# Interface mutations in a minibinder against an Actinomycetes N-acetyltransferase domain-containing protein

The starting design is a 92-residue minibinder that lays its first helix against an N-acetyltransferase domain-containing protein from Actinomycetes. The target sequence may represent one domain of that protein.

Target: MDLELHQMDLADPSHRAVILEFLTTNRFPFHVASAPDREAVQQRIDDGAFSSPEHAVLRVDIDGSLVGIVVLDDLDDDAPMIDVRLSERSRGRGIGTTLVRALADHVFAASPDVTRIEAQTRDDNVAMRKALLRNGWVQEAQYRRTWPVDGQASRDSVAYGILREDHLSGTTTPFSSDDLRRP

Starting design: MDEEEFEVVLKGLKYLRRKYPDERLDVDKLGVRRMIAGEVLDNIDLDDDDLDNEVIVVLFEVNGPIYVVFAYDLKTHKLTPKFYKKFEDALR

Predicted complex (target, then binder):
Amino acid sequence: MDLELHQMDLADPSHRAVILEFLTTNRFPFHVASAPDREAVQQRIDDGAFSSPEHAVLRVDIDGSLVGIVVLDDLDDDAPMIDVRLSERSRGRGIGTTLVRALADHVFAASPDVTRIEAQTRDDNVAMRKALLRNGWVQEAQYRRTWPVDGQASRDSVAYGILREDHLSGTTTPFSSDDLRRP
Amino acid sequence: MDEEEFEVVLKGLKYLRRKYPDERLDVDKLGVRRMIAGEVLDNIDLDDDDLDNEVIVVLFEVNGPIYVVFAYDLKTHKLTPKFYKKFEDALR
Repeated sequence: MDLELHQMDLADPSHRAVILEFLTTNRFPFHVASAPDREAVQQRIDDGAFSSPEHAVLRVDIDGSLVGIVVLDDLDDDAPMIDVRLSERSRGRGIGTTLVRALADHVFAASPDVTRIEAQTRDDNVAMRKALLRNGWVQEAQYRRTWPVDGQASRDSVAYGILREDHLSGTTTPFSSDDLRRP
Repeated sequence: MDEEEFEVVLKGLKYLRRKYPDERLDVDKLGVRRMIAGEVLDNIDLDDDDLDNEVIVVLFEVNGPIYVVFAYDLKTHKLTPKFYKKFEDALR
């Protein structure tokens, strides 16, 4: 299994078409827009939402096939954020753990000034939380009732971080709060 | 709330965590809306060319009673925080 990350060029119409198709033909149960509207996604692409200097869009390929899209945000910051979407067909295959490692490799290599990476996920997104923890990310915060869920009570956002030095050396520097850390 | 607005909520939470790294934070999201930059930011904070830009505005209460307004400019991609001691000042 060969997992590859390829940065997409939003000036290329064929790359924009890939993003539009991926986002509108999959459902994402732990994202605010769980079934993204095609017109809304097209408008965001046209407005340059993915094209600013602080953003990068990566396609995730397994054995040459598209399995996911990752959006990097705050790239001008010392702590960029990652947002991961896997296709429905690619979930439950153990890809998330490999992907999270590859993403940290990519971000730290591409951005020498970055000292840490952050990911926020919905508290019940157990698969993503486990993928982060298996890669040595540490839970650093939980924000109560900040994640809206359509037709239901809001959920919590959980923030995870990984330090450059820990990623490169294979260590995990613990976060000081025991109530925020779950084995 | 749409996904773009929620992305600004997440950016605000990250900012607050960095600003107060050694404190236990109690953060409540009080509102999200779209506004025009000149309506929410002072002229000192903006170039004249940016006064008409659309911004996403998120209001948080932090550790009661600090109020923080984040304005995210959809054209410049700049996140501007403003801190207030009173709720009514944050609405101006």

Near the beginning of the helix, binder E3 pairs with target R85, and binder F6 rests against target V32, W147 and P148. Further along, binder L10 and L13 meet target Q120 and Y143, respectively, while binder K11, K14 and R18 face an acidic stretch formed by target D73, D74, D77 and D78. Outside the helix, binder D26 pairs with target R144.

All structures and effects described here are computed predictions, without experimental testing. Each step mutates the binder from the running best, which is initially the starting design.

## Step 1: E7->Y and K14->R

By prediction, E7->Y with K14->R is a loss for binding. Binder E7 originally pairs with target R44, and binder K14 with target D74 and D77. The variant cannot be placed reliably, so its new contacts are unknown, and this step alone cannot assign the loss to either mutation. The pair is not kept.

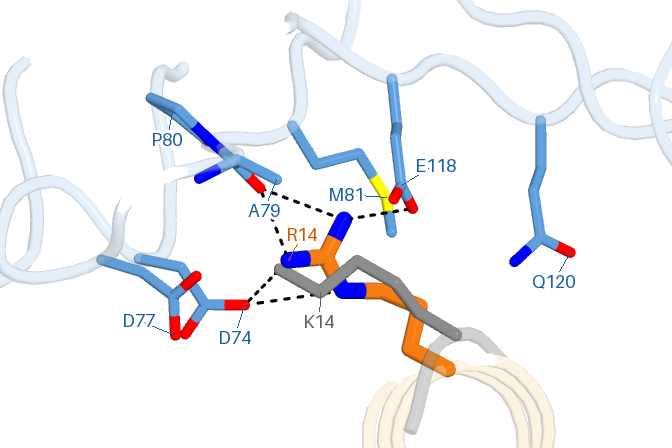
K14->R near target D74, D77, M81 and E118, with the old side chain in gray, the new one in orange and target residues in blue. Each close-up shows one of several predicted models, with close polar atoms joined by dashes; the text follows the consensus of the predictions, so the two can differ.

## Step 2: H77->R

Introduced into the running best, H77->R produces no net change in predicted binding. On the binder's fourth strand, histidine touches target S52, whereas arginine touches target E54. Exchanging one loop contact for another appears to be an even trade, and H77 stays.

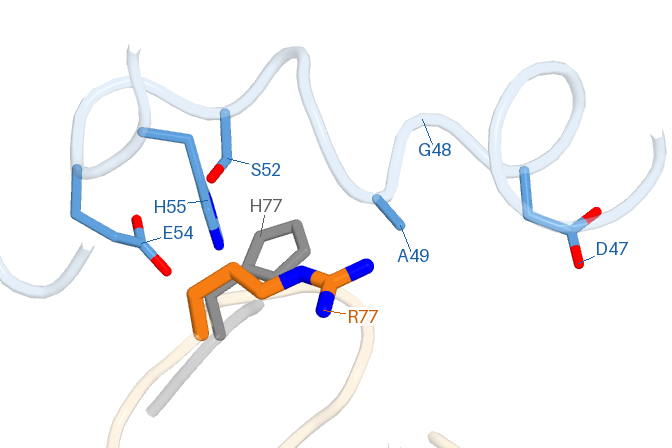
H77->R beside target S52, E54 and H55.

## Step 3: D26->E

As a result of D26->E, modelled affinity is essentially neither gained nor lost. The binder's loop aspartate forms a salt bridge with target R144, which the longer glutamate only grazes. Elsewhere, binder R17 exchanges a backbone hydrogen bond to target E140 for a salt bridge with it, which may compensate. The running best is unchanged.

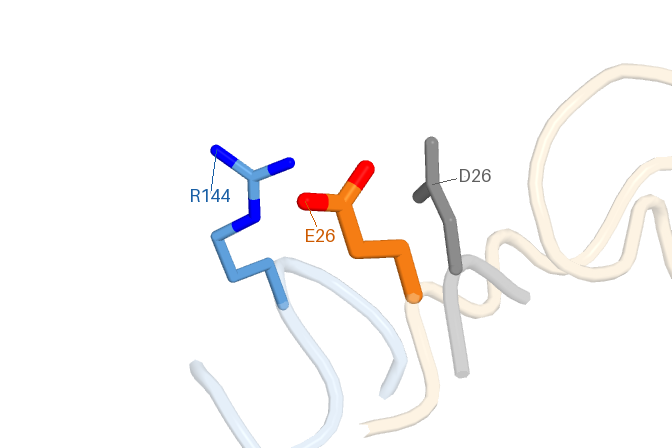
D26->E beside target R144.

## Step 4: K14->R

On the computed evidence, K14->R alone is a loss for binding. The binder lysine forms salt bridges with target D74 and D77, donates a hydrogen bond to the backbone of target A79, and lies against target M81 and E118. With arginine, no dependable binding arrangement emerges.

Because the charge is preserved, the site probably suits lysine's compact ammonium group better than a broad guanidinium. This mutation could also account for step 1, and it is discarded.

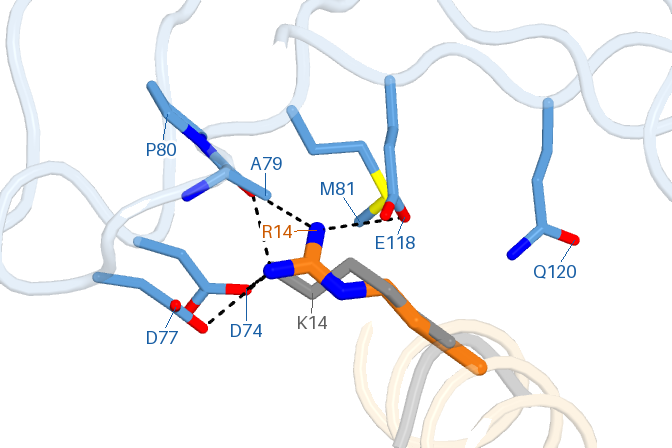
K14->R among target D74, D77, A79, M81 and E118.

## Step 5: F6->A

Introduced into the running best, F6->A produces a large loss in predicted binding. The binder's aromatic ring nestles against target V32, W147 and P148, a nonpolar patch that a methyl group is presumably too small to cover. The variant's position on the target is uncertain, and F6 stays.

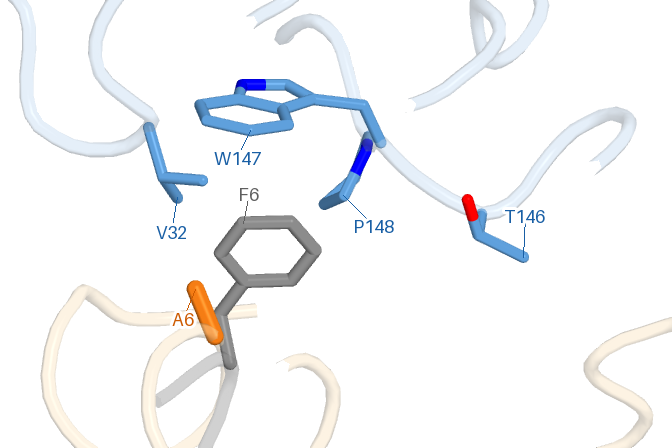
F6->A against target V32, W147 and P148.

## Step 6: E3->R and F6->L

As a result of E3->R and F6->L, much of the predicted affinity is lost. No trustworthy complex is obtained, so any explanation rests on the old contacts. Arginine would put a positive charge where binder E3 pairs with target R85, and leucine would offer target W147 less flat surface than binder F6 does. Either could be responsible, and neither is kept.

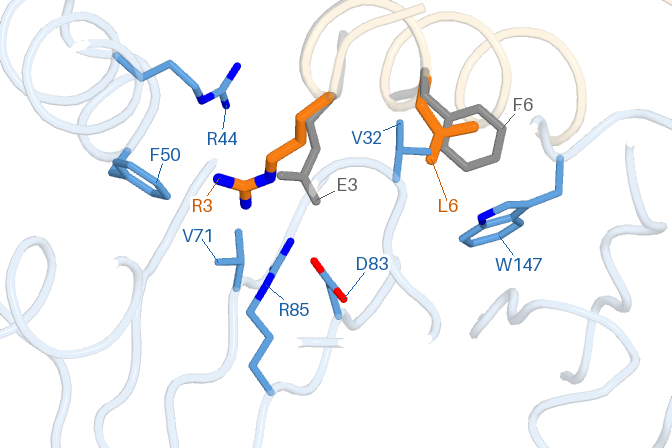
E3->R and F6->L near target V32, R44, R85 and W147.

## Step 7: L10->K

As modelled, L10->K is a gain for binding. In the middle of the binder helix, leucine contacts target Q120 and makes a backbone hydrogen bond with it. Lysine preserves these interactions, lies along target M81 and adds a salt bridge to target D83. Binder E3 also gains contact with target V32 and a hydrogen bond to the backbone of target A33.

Target D83 previously had the like charges of binder E3 and E7 nearby, so a positive partner plausibly improves the local charge balance. This variant becomes the running best.

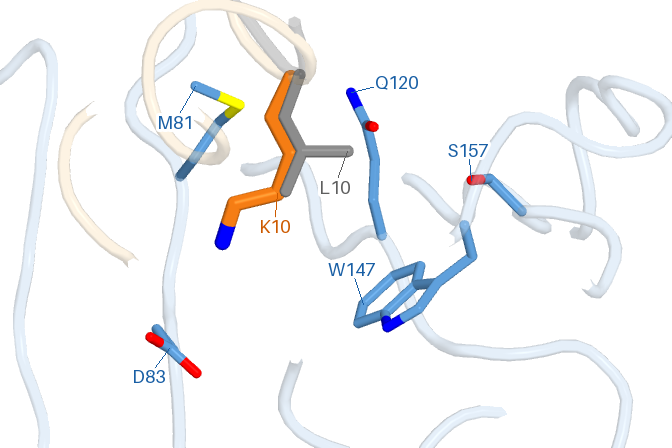
L10->K near target M81, D83 and Q120.

## Step 8: E3->Y and R17->M

Introduced into the running best, E3->Y and R17->M produce a large loss in computed binding. Binder Y3 leans on target R44 and R85 and hydrogen-bonds to target D83, but lacks glutamate's salt bridge to target R85 and its hydrogen bond to target A33. Binder M17 contacts target E140, which R17 only brushes in the running best. The lost charge pair is a plausible cause, although the mutations are not separated. Both are dropped.

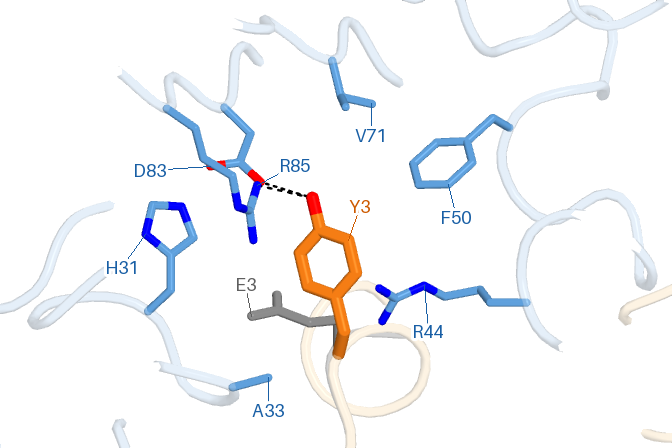
E3->Y near target A33, R44, D83 and R85.

## Step 9: E7->Y, R17->P and D48->E

As a result of E7->Y, R17->P and D48->E, predicted affinity is gained. Binder position 7 gives up its salt bridge with target R44, but replaces a negative charge near target D73 with a neutral ring resting on that residue. Binder P17 only skims target Y143, and binder loop position 48 has no persistent target contact before or after. Elsewhere, binder V27 and L30 replace binder K29 against target T146.

Relief of charge repulsion may contribute, but no mutation is isolated, and the result does not show that proline, usually disruptive in a helix, is helpful. All three are carried forward.

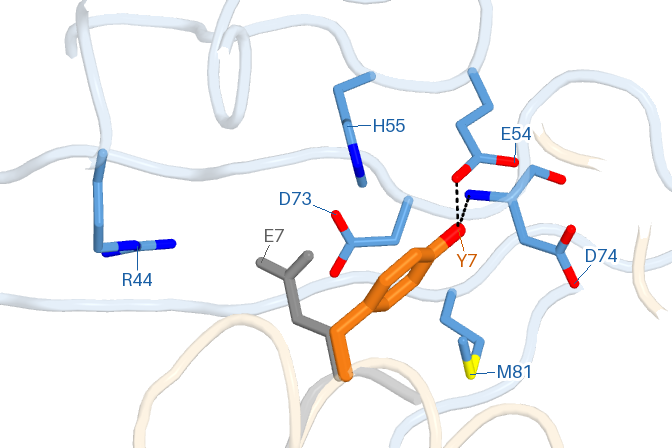
E7->Y near target R44, H55, D73 and D74.

## Step 10: Y7->R and K10->L

By prediction, Y7->R with K10->L is a large loss for binding. Binder R7 gains a salt bridge with target D73 and a hydrogen bond to target H55. Binder L10 holds on to target Q120 and touches target W147, but cannot pair with target D83. The loss is consistent with undoing step 7, although removing the tyrosine may also matter. Despite its attractive new contacts, the variant is set aside.

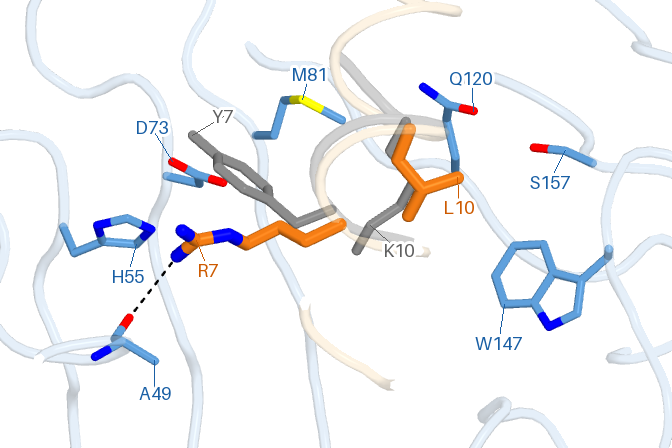
Y7->R and K10->L near target H55, D73, Q120 and W147.

## Step 11: E3->I and K10->H

Introduced into the running best, E3->I and K10->H produce a steep fall in expected binding. Isoleucine cannot reproduce the salt bridge from binder E3 to target R85. Histidine, shorter than lysine and mostly neutral, is unlikely to replace that from binder K10 to target D83. These explanations are inferences, as the variant has no well-defined placement. Neither mutation is retained.

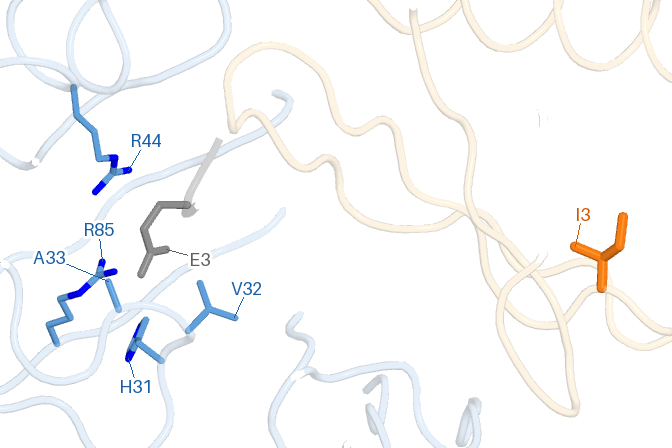
E3->I near target V32, A33, R44 and R85, with the variant superimposed on the earlier design's pose.

## Step 12: Y15->K, D26->Y and V27->H

As a result of Y15->K, D26->Y and V27->H, modelled affinity drops sharply. In the running best, binder Y15 hydrogen-bonds to target D74, binder D26 pairs with target R144, and binder V27 touches target T146. The mutations thus alter helix, loop and strand contacts together. The resulting complex is too uncertain to show which matters, and all are discarded.

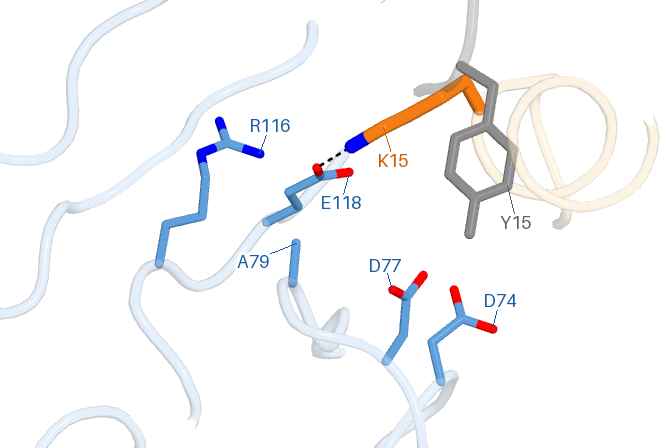
Y15->K near target D74, D77 and E118.

## Step 13: E3->V, K14->W and D28->Y

On the computed evidence, combining E3->V, K14->W and D28->Y is a large loss for binding. Valine removes the charge facing target R85, and tryptophan puts a bulky neutral ring where lysine pairs with target D74 and D77. Binder D28, on the first strand, has no lasting target contact to lose. The helix mutations are the likelier causes, but no reliable pose supports this reading. The running best stands.

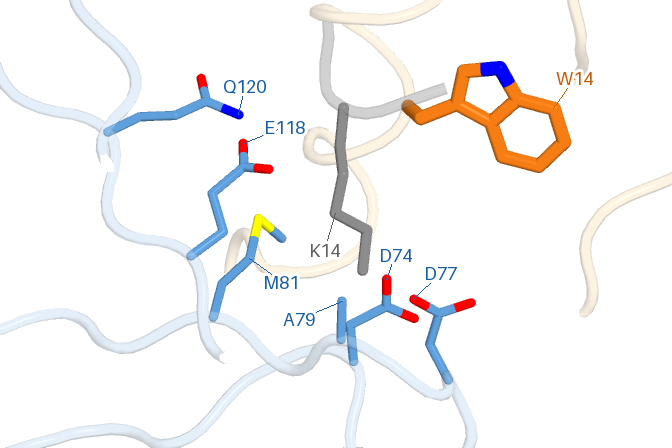
K14->W near target D74, D77, M81 and E118, with the variant overlaid on the earlier design's pose.

## Step 14: E23->G and L25->A

Introduced into the running best, E23->G and L25->A produce a large loss in predicted binding. Both binder loop residues make only glancing contact with target R181, as binder L25 also does with target Y143, and the variant cannot be positioned with confidence. The contacts do not explain the loss; a loosened binder loop is one possibility. The mutations are not kept.

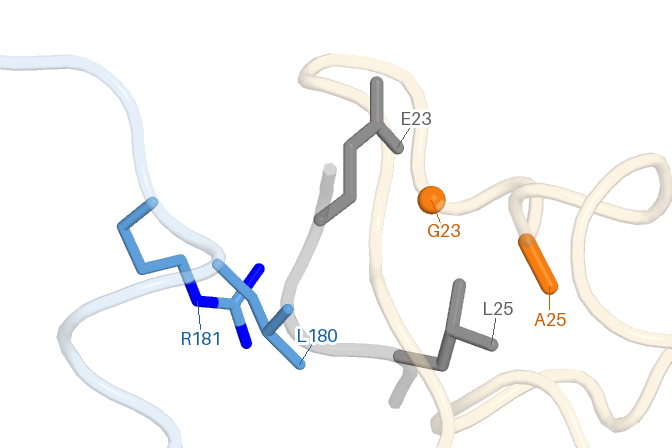
E23->G and L25->A near target L180 and R181, with the variant placed on the earlier design's pose.

## Step 15: E3->D

As a result of E3->D, computed affinity is lost. Binder D3 still pairs with target R85 and adds a salt bridge to target R44, but loses glutamate's contacts with target V32 and A33, including the backbone hydrogen bond. The salt bridge from binder K10 to target D83 also disappears. Side-chain length therefore seems to matter even when charge is conserved, and E3 stays.

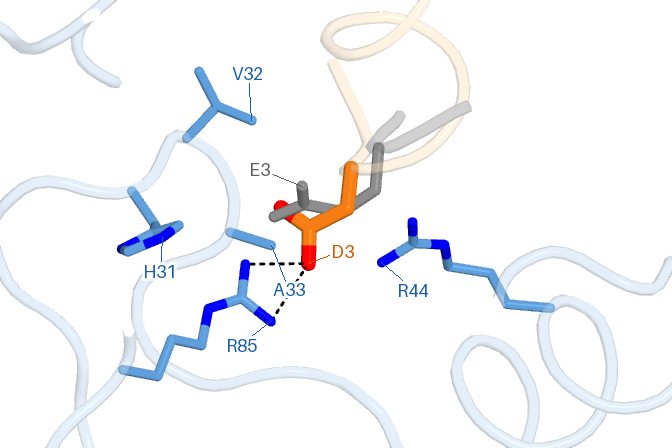
E3->D among target V32, A33, R44 and R85.

## Step 16: F6->I, R24->K and L30->K

As modelled, the combination of F6->I, R24->K and L30->K is a large loss for binding. It removes the ring facing target V32, W147 and P148, retains a positive loop charge near target R181, and adds a charge where binder L30 meets target T146. The new contacts cannot be assigned reliably. Losing the ring would fit steps 5 and 6, although its share is not isolated here. None is carried forward.

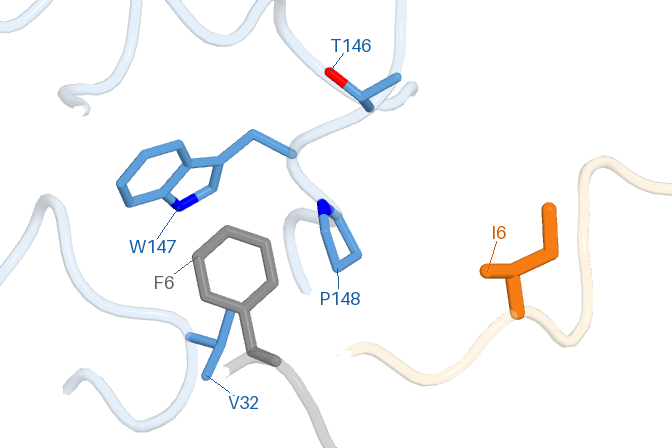
F6->I near target V32, W147 and P148, with the variant superimposed on the earlier design's pose.

## Step 17: K11->L and P17->K

Introduced into the running best, K11->L and P17->K produce a gain in predicted binding. Binder position 11 trades a salt bridge with target D74 for packing against target D74 and M81. Binder K17 reaches target A141 and F175, whereas proline scarcely meets the target. Better packing and a more regular helix are both plausible contributors, and their effects are not separated. Both mutations are kept.

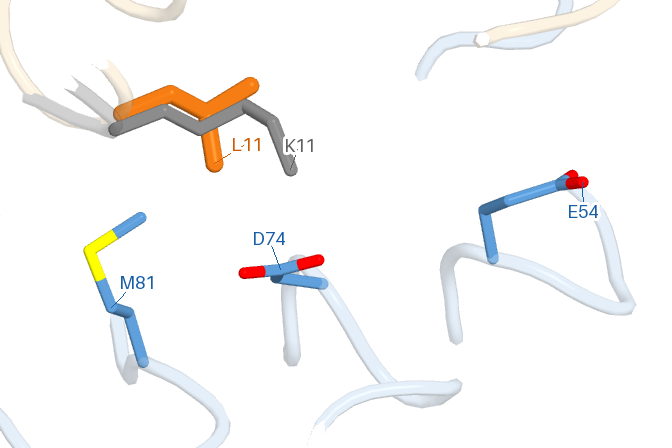
K11->L near target E54, D74 and M81.

## The final design

The step 17 variant is the best overall and is predicted to bind far better than the starting design, with a confidently modelled interface. Its net mutations are E7->Y, L10->K, K11->L, R17->K and D48->E.

Final design: MDEEEFYVVKLGLKYLKRKYPDERLDVDKLGVRRMIAGEVLDNIDLDEDDLDNEVIVVLFEVNGPIYVVFAYDLKTHKLTPKFYKKFEDALR

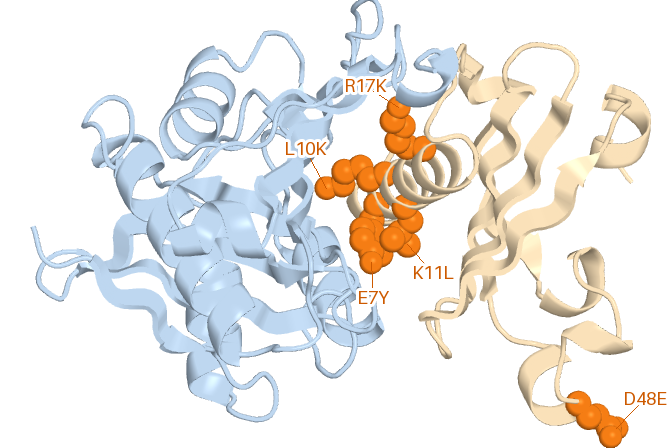
The whole final complex, with the target in pale blue, the binder in pale orange and side chains that differ from the start as orange spheres.

## What the target wants from a binder

The predictions favor an interface carried by the binder's first helix. The clearest preferences are glutamate at position 3, long enough to engage both target R85 and A33; phenylalanine at 6, against target V32, W147 and P148; and lysine at 14, paired with target D74 and D77. Lysine is also favored over leucine at 10, although its salt bridge to target D83 is absent from the final model.

Tyrosine at binder position 7, leucine at 11 and lysine at 17 supply packing, but are supported only in combination with other mutations. Binder L13 against target Y143 and binder R18 against target D77 and D78 are present in both the starting and final interfaces, with no alternatives tried.

The predictions argue against shrinking binder F6, shortening binder E3 or replacing binder K14 with arginine, even though the last two changes preserve charge. They also disfavor trimming binder E23 and L25 together, despite how little these loop residues touch the target.